# Side-chain changes in a minibinder against a phytochrome histidine kinase domain

The target is the histidine kinase domain of phytochrome 1 from *Selaginella martensii*.

Target sequence: YIRQEIKNPLYGIMFTRTLMETTDLSEDQKQYVETGAVCEKQIRKILDDMDLESIEDGYLELDTTEFMMGTVMDAVISQGMITSKEKNLQLIRETPKEIKAMFLYGDQVRLQQVLADFLLNAIRFTPSSENWVGIKVATSRKRLGGVVHVMHLEFRITHPGVGLPEELVQEMFDRGRGMTQEGLGLSMCRKLVKLMNGEVEYIREAGKNYFLVSLELPLAQ

Starting binder sequence: MRAEISFTLEIDDESAKRLADIFRGLAEPNEKVKVYIFKNRAGNNIFAFYLVGEFTEEEVEEKIRIRRAYAERLGARNIEVDWVNLDQ

Predicted complex (target, then binder):
């Protein structure tokens, strides 16, 4: 509600600046307009960061395209290897062969963002006494509907040790008393997964913990 | 019984978004909804929809009838509907 009341005046300011740029401006006036544009970008970034409510309400639209799942996995693994090496952790991957050339419909960039962010958090909260983190992918064909086939994808991002602090897990599910920056990022990832017809769980087992991310995406045939 | 109802159909992009809103709005609180909207390799705009809940067979037929009518009103073509009993 408050974010919309700020967005509307902001759009008016941006439109006015655009109109000013079509006029004959002095060099000083051009600099003033440019300074305003920088401030507009800052406000828009703040509003976008606060716009988690739009994800919950379905205001955020995914950019659905055909993409190769192997490309997403390669990018996530590459980012994870850099971060895990800096922390002296071995990244263990288990991906089925069929993932490499599996073509799906979905938001490639957002899926990559979500998986990389969960993996980064698993690495971040792995104690220095441990030496590994893992990512495992499982797939199954869930159902057929007319000419549409849907793949069920499960990602297990596993890390040893005590795992995430319980308060942070609560923040990821919007059940915390406050919201840290890490909690906000995890909550956003969970909401993006929900928008992609999926679910996120955080599971603790003896000596290890994992994010379980499940999604269902149409196959590109 | 616990059942899953599925629709696949072709519809233009703007009508697909409107149909998704209608189908989400028709869902009861205890029902789970999944919607997929995409353009396939042949260039056709595809709308796919799944509804999971607790239904009698009579309720399944009614849920299908209502949603088919909305889809047809919005110009949907090649409507294929199926359902399965998830308890079996």

All structures and binding effects described here are computed predictions, and none is an experimental measurement.

## F38V/Y50W

The first candidate, F38V/Y50W, is predicted to bind far worse than the starting design. F38, on binder strand 2, lies against target Y105, V148 and P218, while Y50 on strand 3 only grazes target V150. The candidate cannot be placed reliably on the target. Valine is probably too short to replace the ring, although the bulkier tryptophan may also contribute.

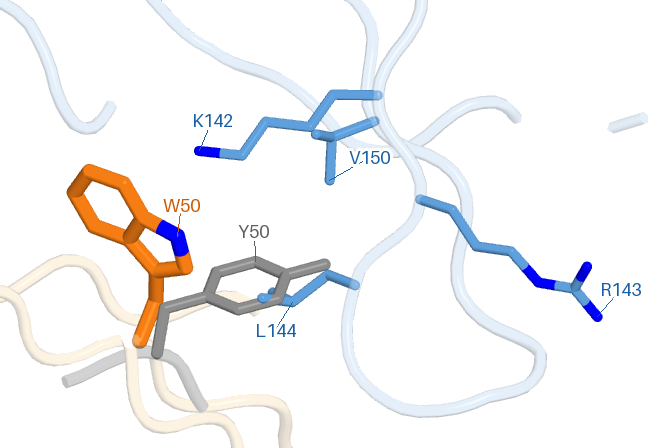
Y50W beside target K142, R143, L144 and V150, with the old side chain in gray, the new one in orange and target residues in blue. In every panel, a dashed line is a polar contact in that particular model; only those that persist from model to model count as bonds in the text.

## E4K/V35L

With E4K/V35L, predicted affinity is essentially unchanged, and the starting design remains the parent sequence. On binder strand 1, position 4 trades a marginal contact with target R143 for one with L144. On strand 2, L35 keeps the backbone hydrogen bond to target N197, which needs no particular side chain. Binder F38 and A48 lose contact with target V148 at no evident net cost.

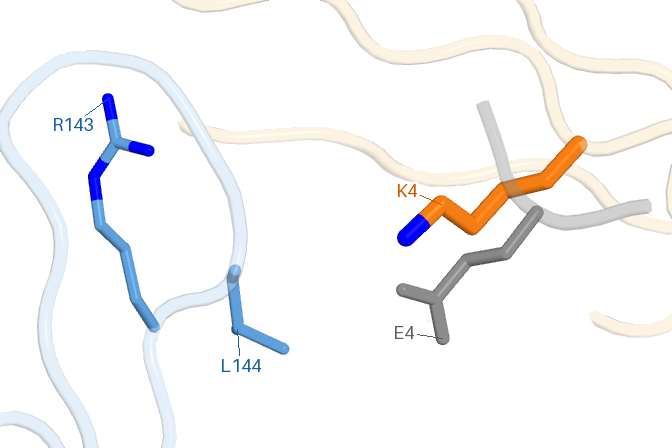
E4K with target R143 and L144.

## E80D

E80D leaves predicted binding about the same and is not kept. E80, on binder strand 4, rests against G146 in a target loop, whereas the shorter aspartate finds no lasting partner. That contact therefore seems to be worth little.

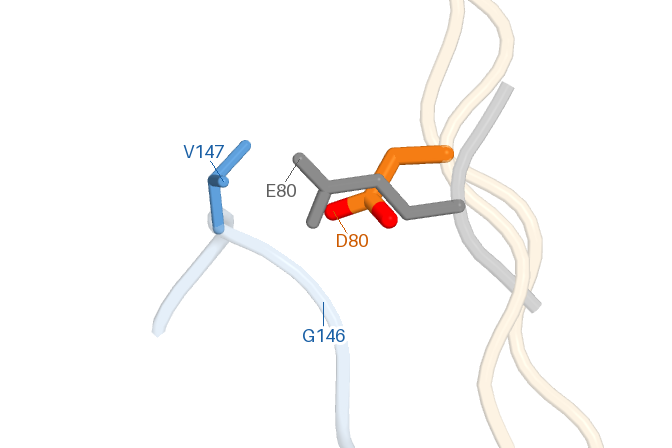
E80D near target G146 and V147.

## N40I/R41I

The modelled interface deteriorates sharply with N40I/R41I. In the parent sequence, N40 ends strand 2 and only brushes target Y105. The loop residue R41 does more, contacting target A220 and forming a salt bridge with E66 and a backbone hydrogen bond with Y105. The candidate has no dependable bound arrangement. Lost charge is one possible cause, and two adjacent β-branched residues may also strain the loop.

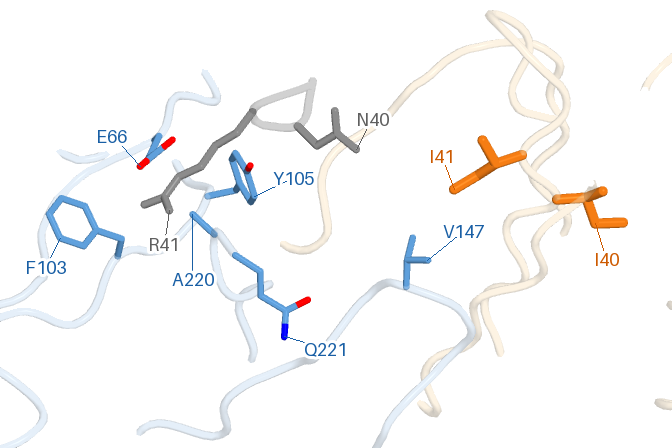
N40I/R41I laid onto the parent's pose, with target E66, Y105 and A220 among the residues drawn.

## Y36S

Y36S is predicted to destabilize the complex severely. The tyrosine, on binder strand 2, sits against target V150, N197, E216 and P218 and hydrogen-bonds to the E216 backbone. With serine, the binder's placement becomes uncertain. Serine retains a hydroxyl, so the likely deficit is the ring's reach and packing surface.

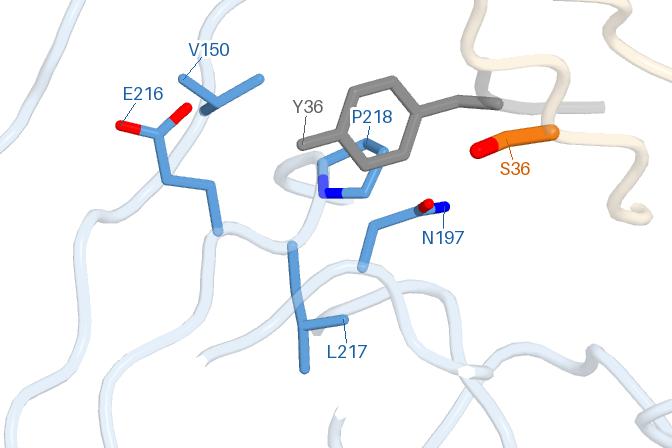
Y36S among target V150, N197, E216, L217 and P218.

## E4Q/I46V

E4Q/I46V makes little difference to predicted affinity, and the parent sequence stands. Faint contacts from binder E4 to target R143, and from I46 on strand 3 to target V148, disappear. The binder shifts, bringing its R24 against target L195 and its K39 against target Y105, while its Y36 gains a hydrogen bond to target E216. These gains may offset the losses: binder T8 leaves target V148, and binder R41 gives up its salt bridge and backbone hydrogen bond.

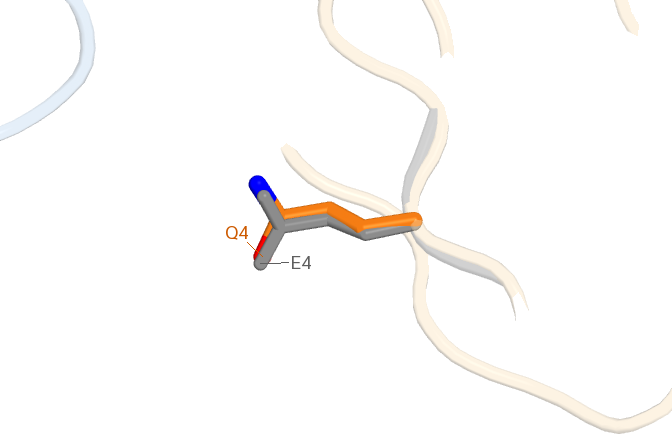
E4Q with the old binder laid onto the new pose and no target residue near enough to draw.

## V35E/K39A

Predicted affinity is lower for V35E/K39A. Both changes fall on binder strand 2, where V35 makes its backbone hydrogen bond to target N197 and K39 skims target Y105. The new complex is too uncertain for its contacts to be read. Glutamate favors strands less than valine does and might loosen this segment, but its effect cannot be separated from that of K39A.

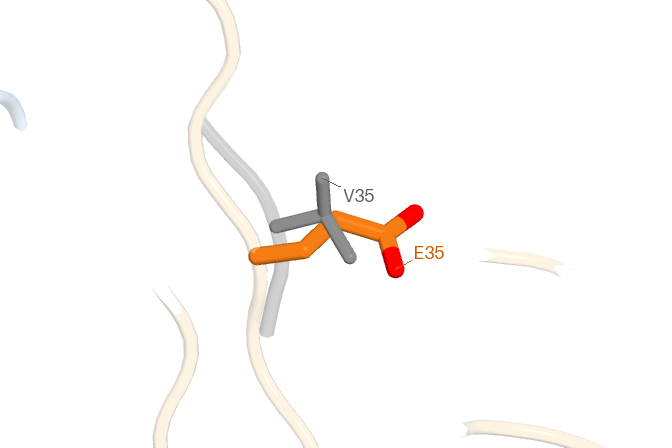
V35E, with no target residue within drawing distance.

## N40I/R41M

The candidate N40I/R41M is predicted to bind much worse, and no trustworthy binding mode emerges. Methionine is long and flexible like arginine but cannot form a salt bridge with target E66. Since N40I accompanies both R41I and R41M, neither result can be assigned to binder position 41 alone.

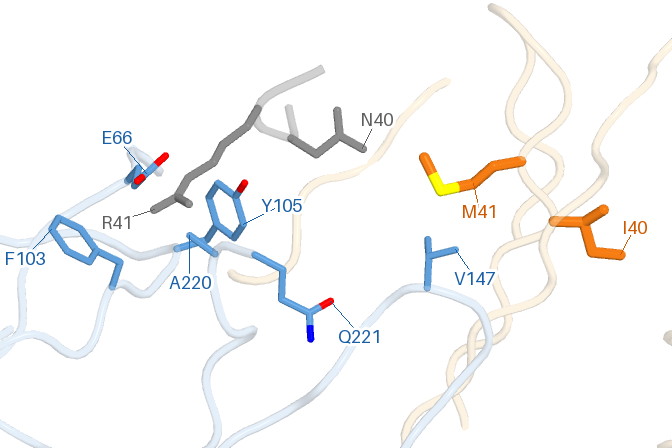
N40I/R41M laid onto the parent's pose, near target E66, Y105, A220 and Q221.

## Y36W

With Y36W the modelled interface improves greatly, and this candidate becomes the parent sequence. Tryptophan preserves the contacts with target V150, N197, E216 and P218, including the hydrogen bond to the E216 backbone, and also reaches L144. Binder T8 gains contact with L144 too, while binder A48 leaves target V148. The larger indole probably covers this largely nonpolar patch more fully while still offering a hydrogen-bond donor, consistent with the predicted order of serine, tyrosine and tryptophan.

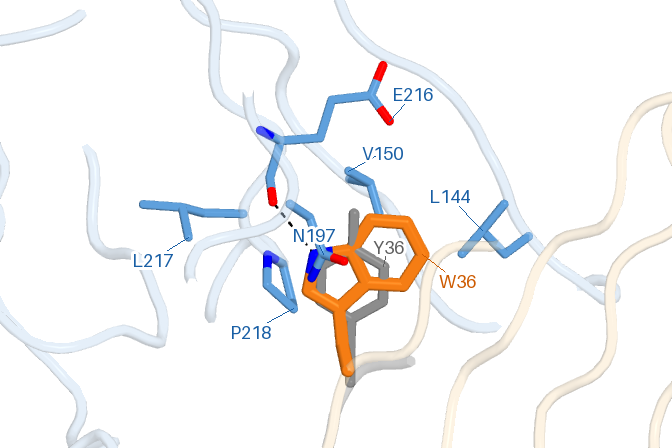
Y36W among target L144, V150, N197, E216 and P218.

## K34Y/F38V

K34Y/F38V lowers predicted affinity steeply relative to the new parent sequence. K34, on binder strand 2, forms a salt bridge with target E216 and a hydrogen bond to the N197 backbone. The candidate lacks both this charge and the F38 ring, and it has no well-defined position on the target. Either loss could be responsible.

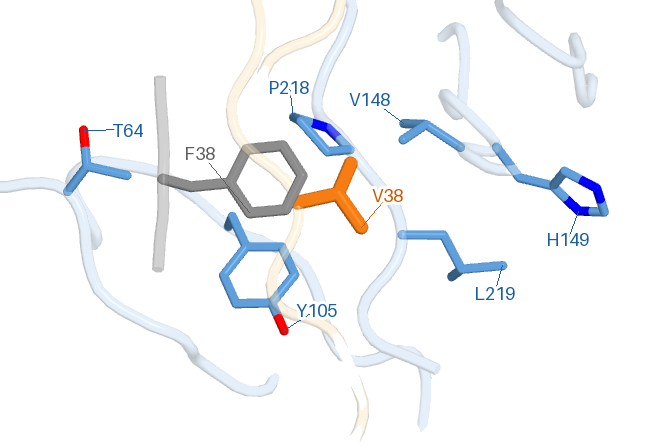
F38V laid onto the parent's pose, with target residues including Y105, V148 and P218.

## I37F/R41P

A large destabilization of the complex is predicted for I37F/R41P. Binder I37, on strand 2, makes only glancing contact with target T64, whereas binder R41 engages target E66, Y105, A220 and Q221. Proline removes the charge and restricts the loop backbone, which could explain why no reliable complex is obtained, though I37F may share the responsibility.

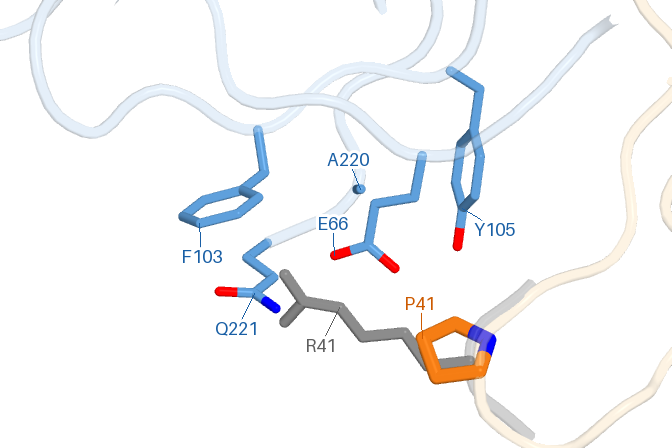
R41P with target E66, F103, Y105, A220 and Q221.

## F38L

F38L alone is predicted to bind far worse, leaving the binder's placement unresolved. Leucine is hydrophobic, but it apparently cannot reproduce the fit of a flat ring against target Y105, V148 and P218. This isolated change supports the suspected role of F38 in both F38V candidates.

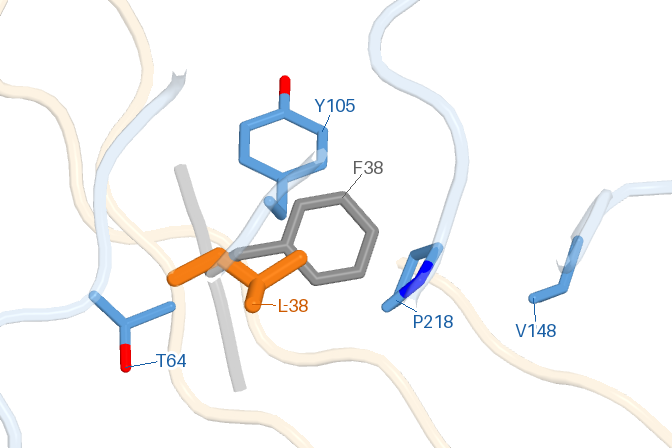
F38L beside target T64, Y105, V148 and P218.

## K17N/K34S

The modelled interface deteriorates with K17N/K34S. On binder helix 1, position 17 loses its salt bridge to target E61. Binder S34 still touches target N197 but lacks the lysine's hydrogen bond there and its salt bridge to E216. Weaker charge pairing is a plausible cause, with each lysine's share unknown.

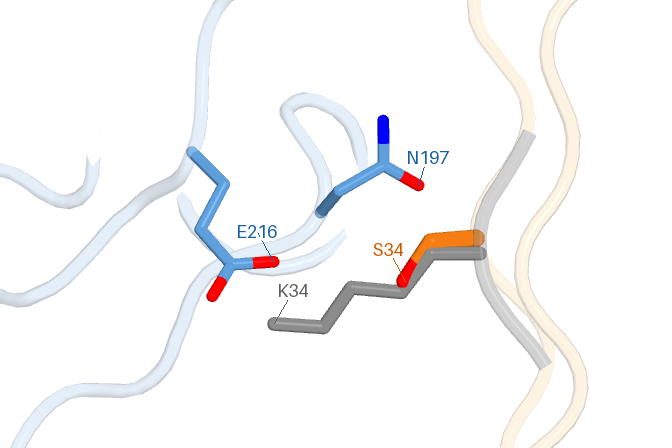
K34S with target N197 and E216.

## T8V/Y50E

T8V/Y50E is predicted to bind better, and both changes join Y36W in the parent sequence. V8, on binder strand 1, stays against target L144 and V148 and exchanges V147 for G145. Binder position 50 gives up packing against target L144 for a salt bridge with K142, despite approaching the like-charged E216.

Elsewhere, binder S6 moves its hydrogen bond from the target backbone at G145 to L144, and binder E80 gains one at G146. Binder K34 loses its hydrogen bond to target N197 and lies near the like-charged K142. The net gain may come from the less polar valine, the new ion pair or both.

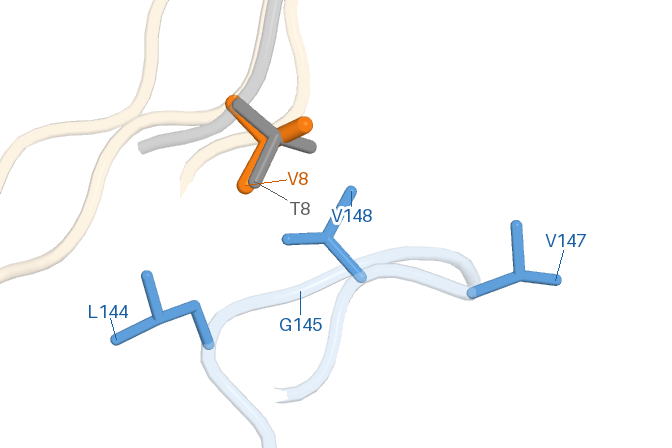
T8V against target L144, G145, V147 and V148.

## K34M

Predicted affinity is much lower with K34M. Methionine maintains packing against target N197 and E216 but forfeits the E216 salt bridge, and binder W36 loses contact with N197. The charge thus appears to matter more than chain length, perhaps also because it eases repulsion between binder E50 and target E216.

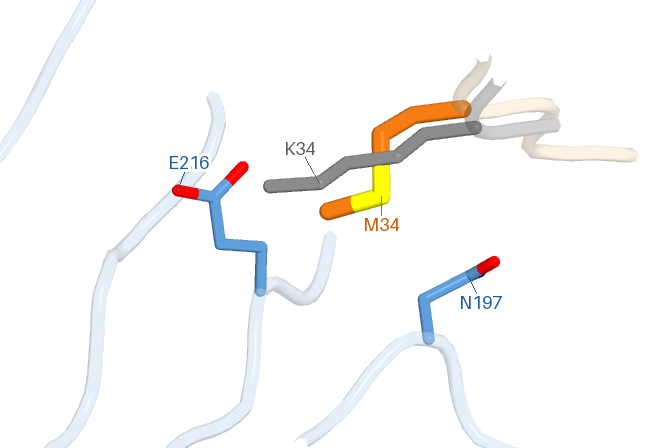
K34M beside target N197 and E216.

## K32R/N40G

K32R/N40G is predicted to destabilize the complex. At opposite ends of binder strand 2, position 32 loses a slight contact with target E199, and position 40 still grazes target Y105. Binder R41 no longer packs against target E66. Glycine may loosen the adjoining loop, but these small differences do not settle the cause.

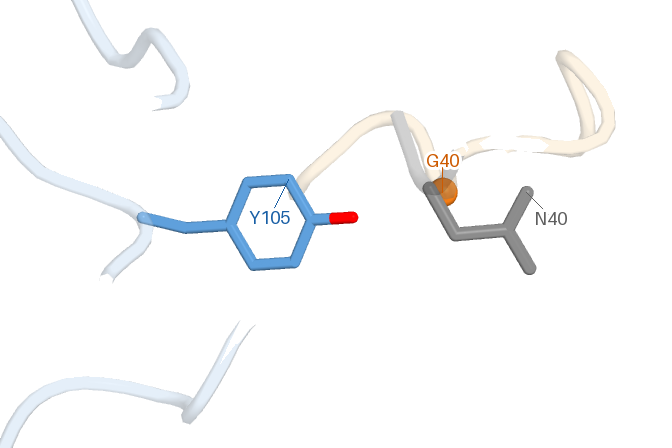
N40G near target Y105.

## E80N

Predicted affinity is higher with E80N, which is carried into the parent sequence. The binder shifts, and N80 lies against target G145 and V147 instead of hydrogen-bonding to the G146 backbone. Binder V8 moves from target G145 to V147, binder D82 meets G145, and the hydrogen bond from binder S6 returns to G145. Because the similarly sized aspartate gave no gain, neutrality may help strand 4 settle against this loop, although E80D was tested in an earlier parent sequence.

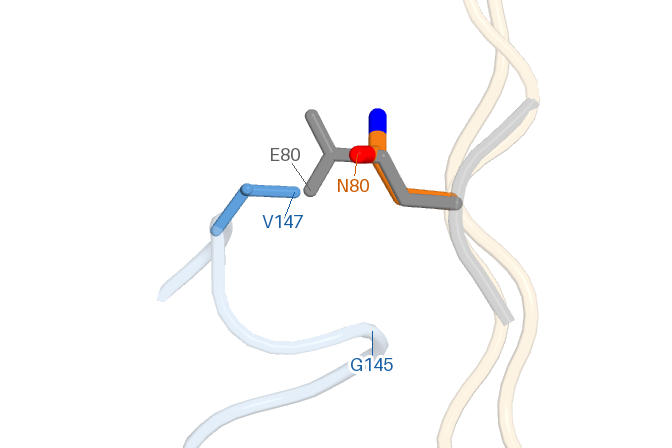
E80N with target G145 and V147, the old binder laid onto the new pose.

## I37K/Y70E

I37K/Y70E is predicted to bind far worse. Binder position 37 trades a marginal contact with target T64 for equally light ones with Y105 and P218, while position 70 on helix 2 has no persistent target contact before or after. The binder shifts, and its F38 gains target H149 and V150, but its R41 loses both E66 and the hydrogen bond to Y105. Similar losses were tolerated in E4Q/I46V, so the contacts explain this only partly; the changes may also disturb the binder's fold.

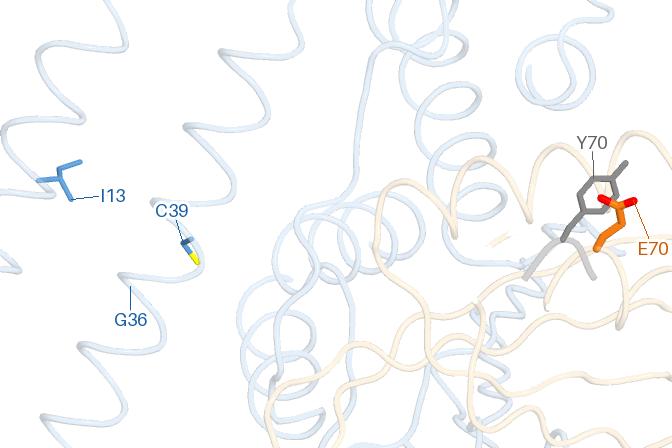
Y70E with target I13, G36 and C39.

## T8V/Y36W/Y50E/E80N and the target's preferences

The best design overall carries T8V/Y36W/Y50E/E80N. It is predicted to bind far better than the starting design, and its interface is modelled with confidence.

Final binder sequence: MRAEISFVLEIDDESAKRLADIFRGLAEPNEKVKVWIFKNRAGNNIFAFELVGEFTEEEVEEKIRIRRAYAERLGARNINVDWVNLDQ

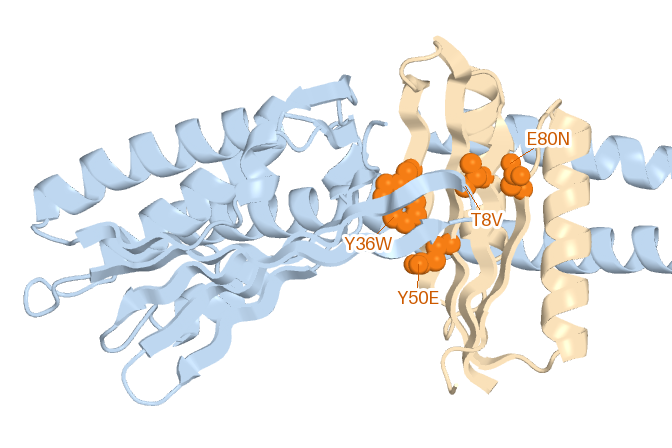
The whole final complex, with the target in pale blue, the binder in pale orange and the side chains changed by T8V/Y36W/Y50E/E80N as orange spheres.

The predictions favor an interface built on two aromatic residues of binder strand 2: tryptophan at 36, covering target L144, V150 and P218, and phenylalanine at 38, against target Y105, V148 and P218. Beside them they favor lysine at 34, paired with target E216. Single changes support all three, as well as a short, neutral amide at binder position 80, facing the target loop from G145 to V147.

The evidence is less direct for binder R41 opposite target E66, binder E50 opposite target K142, and a small nonpolar residue at binder position 8, because each was changed only alongside another position. The changes tried at binder positions 4 and 46 have little net effect. The predictions argue against shrinking either aromatic residue, neutralizing K34, replacing the N40 and R41 pair with hydrophobic residues, or introducing charges together at binder positions 37 and 70.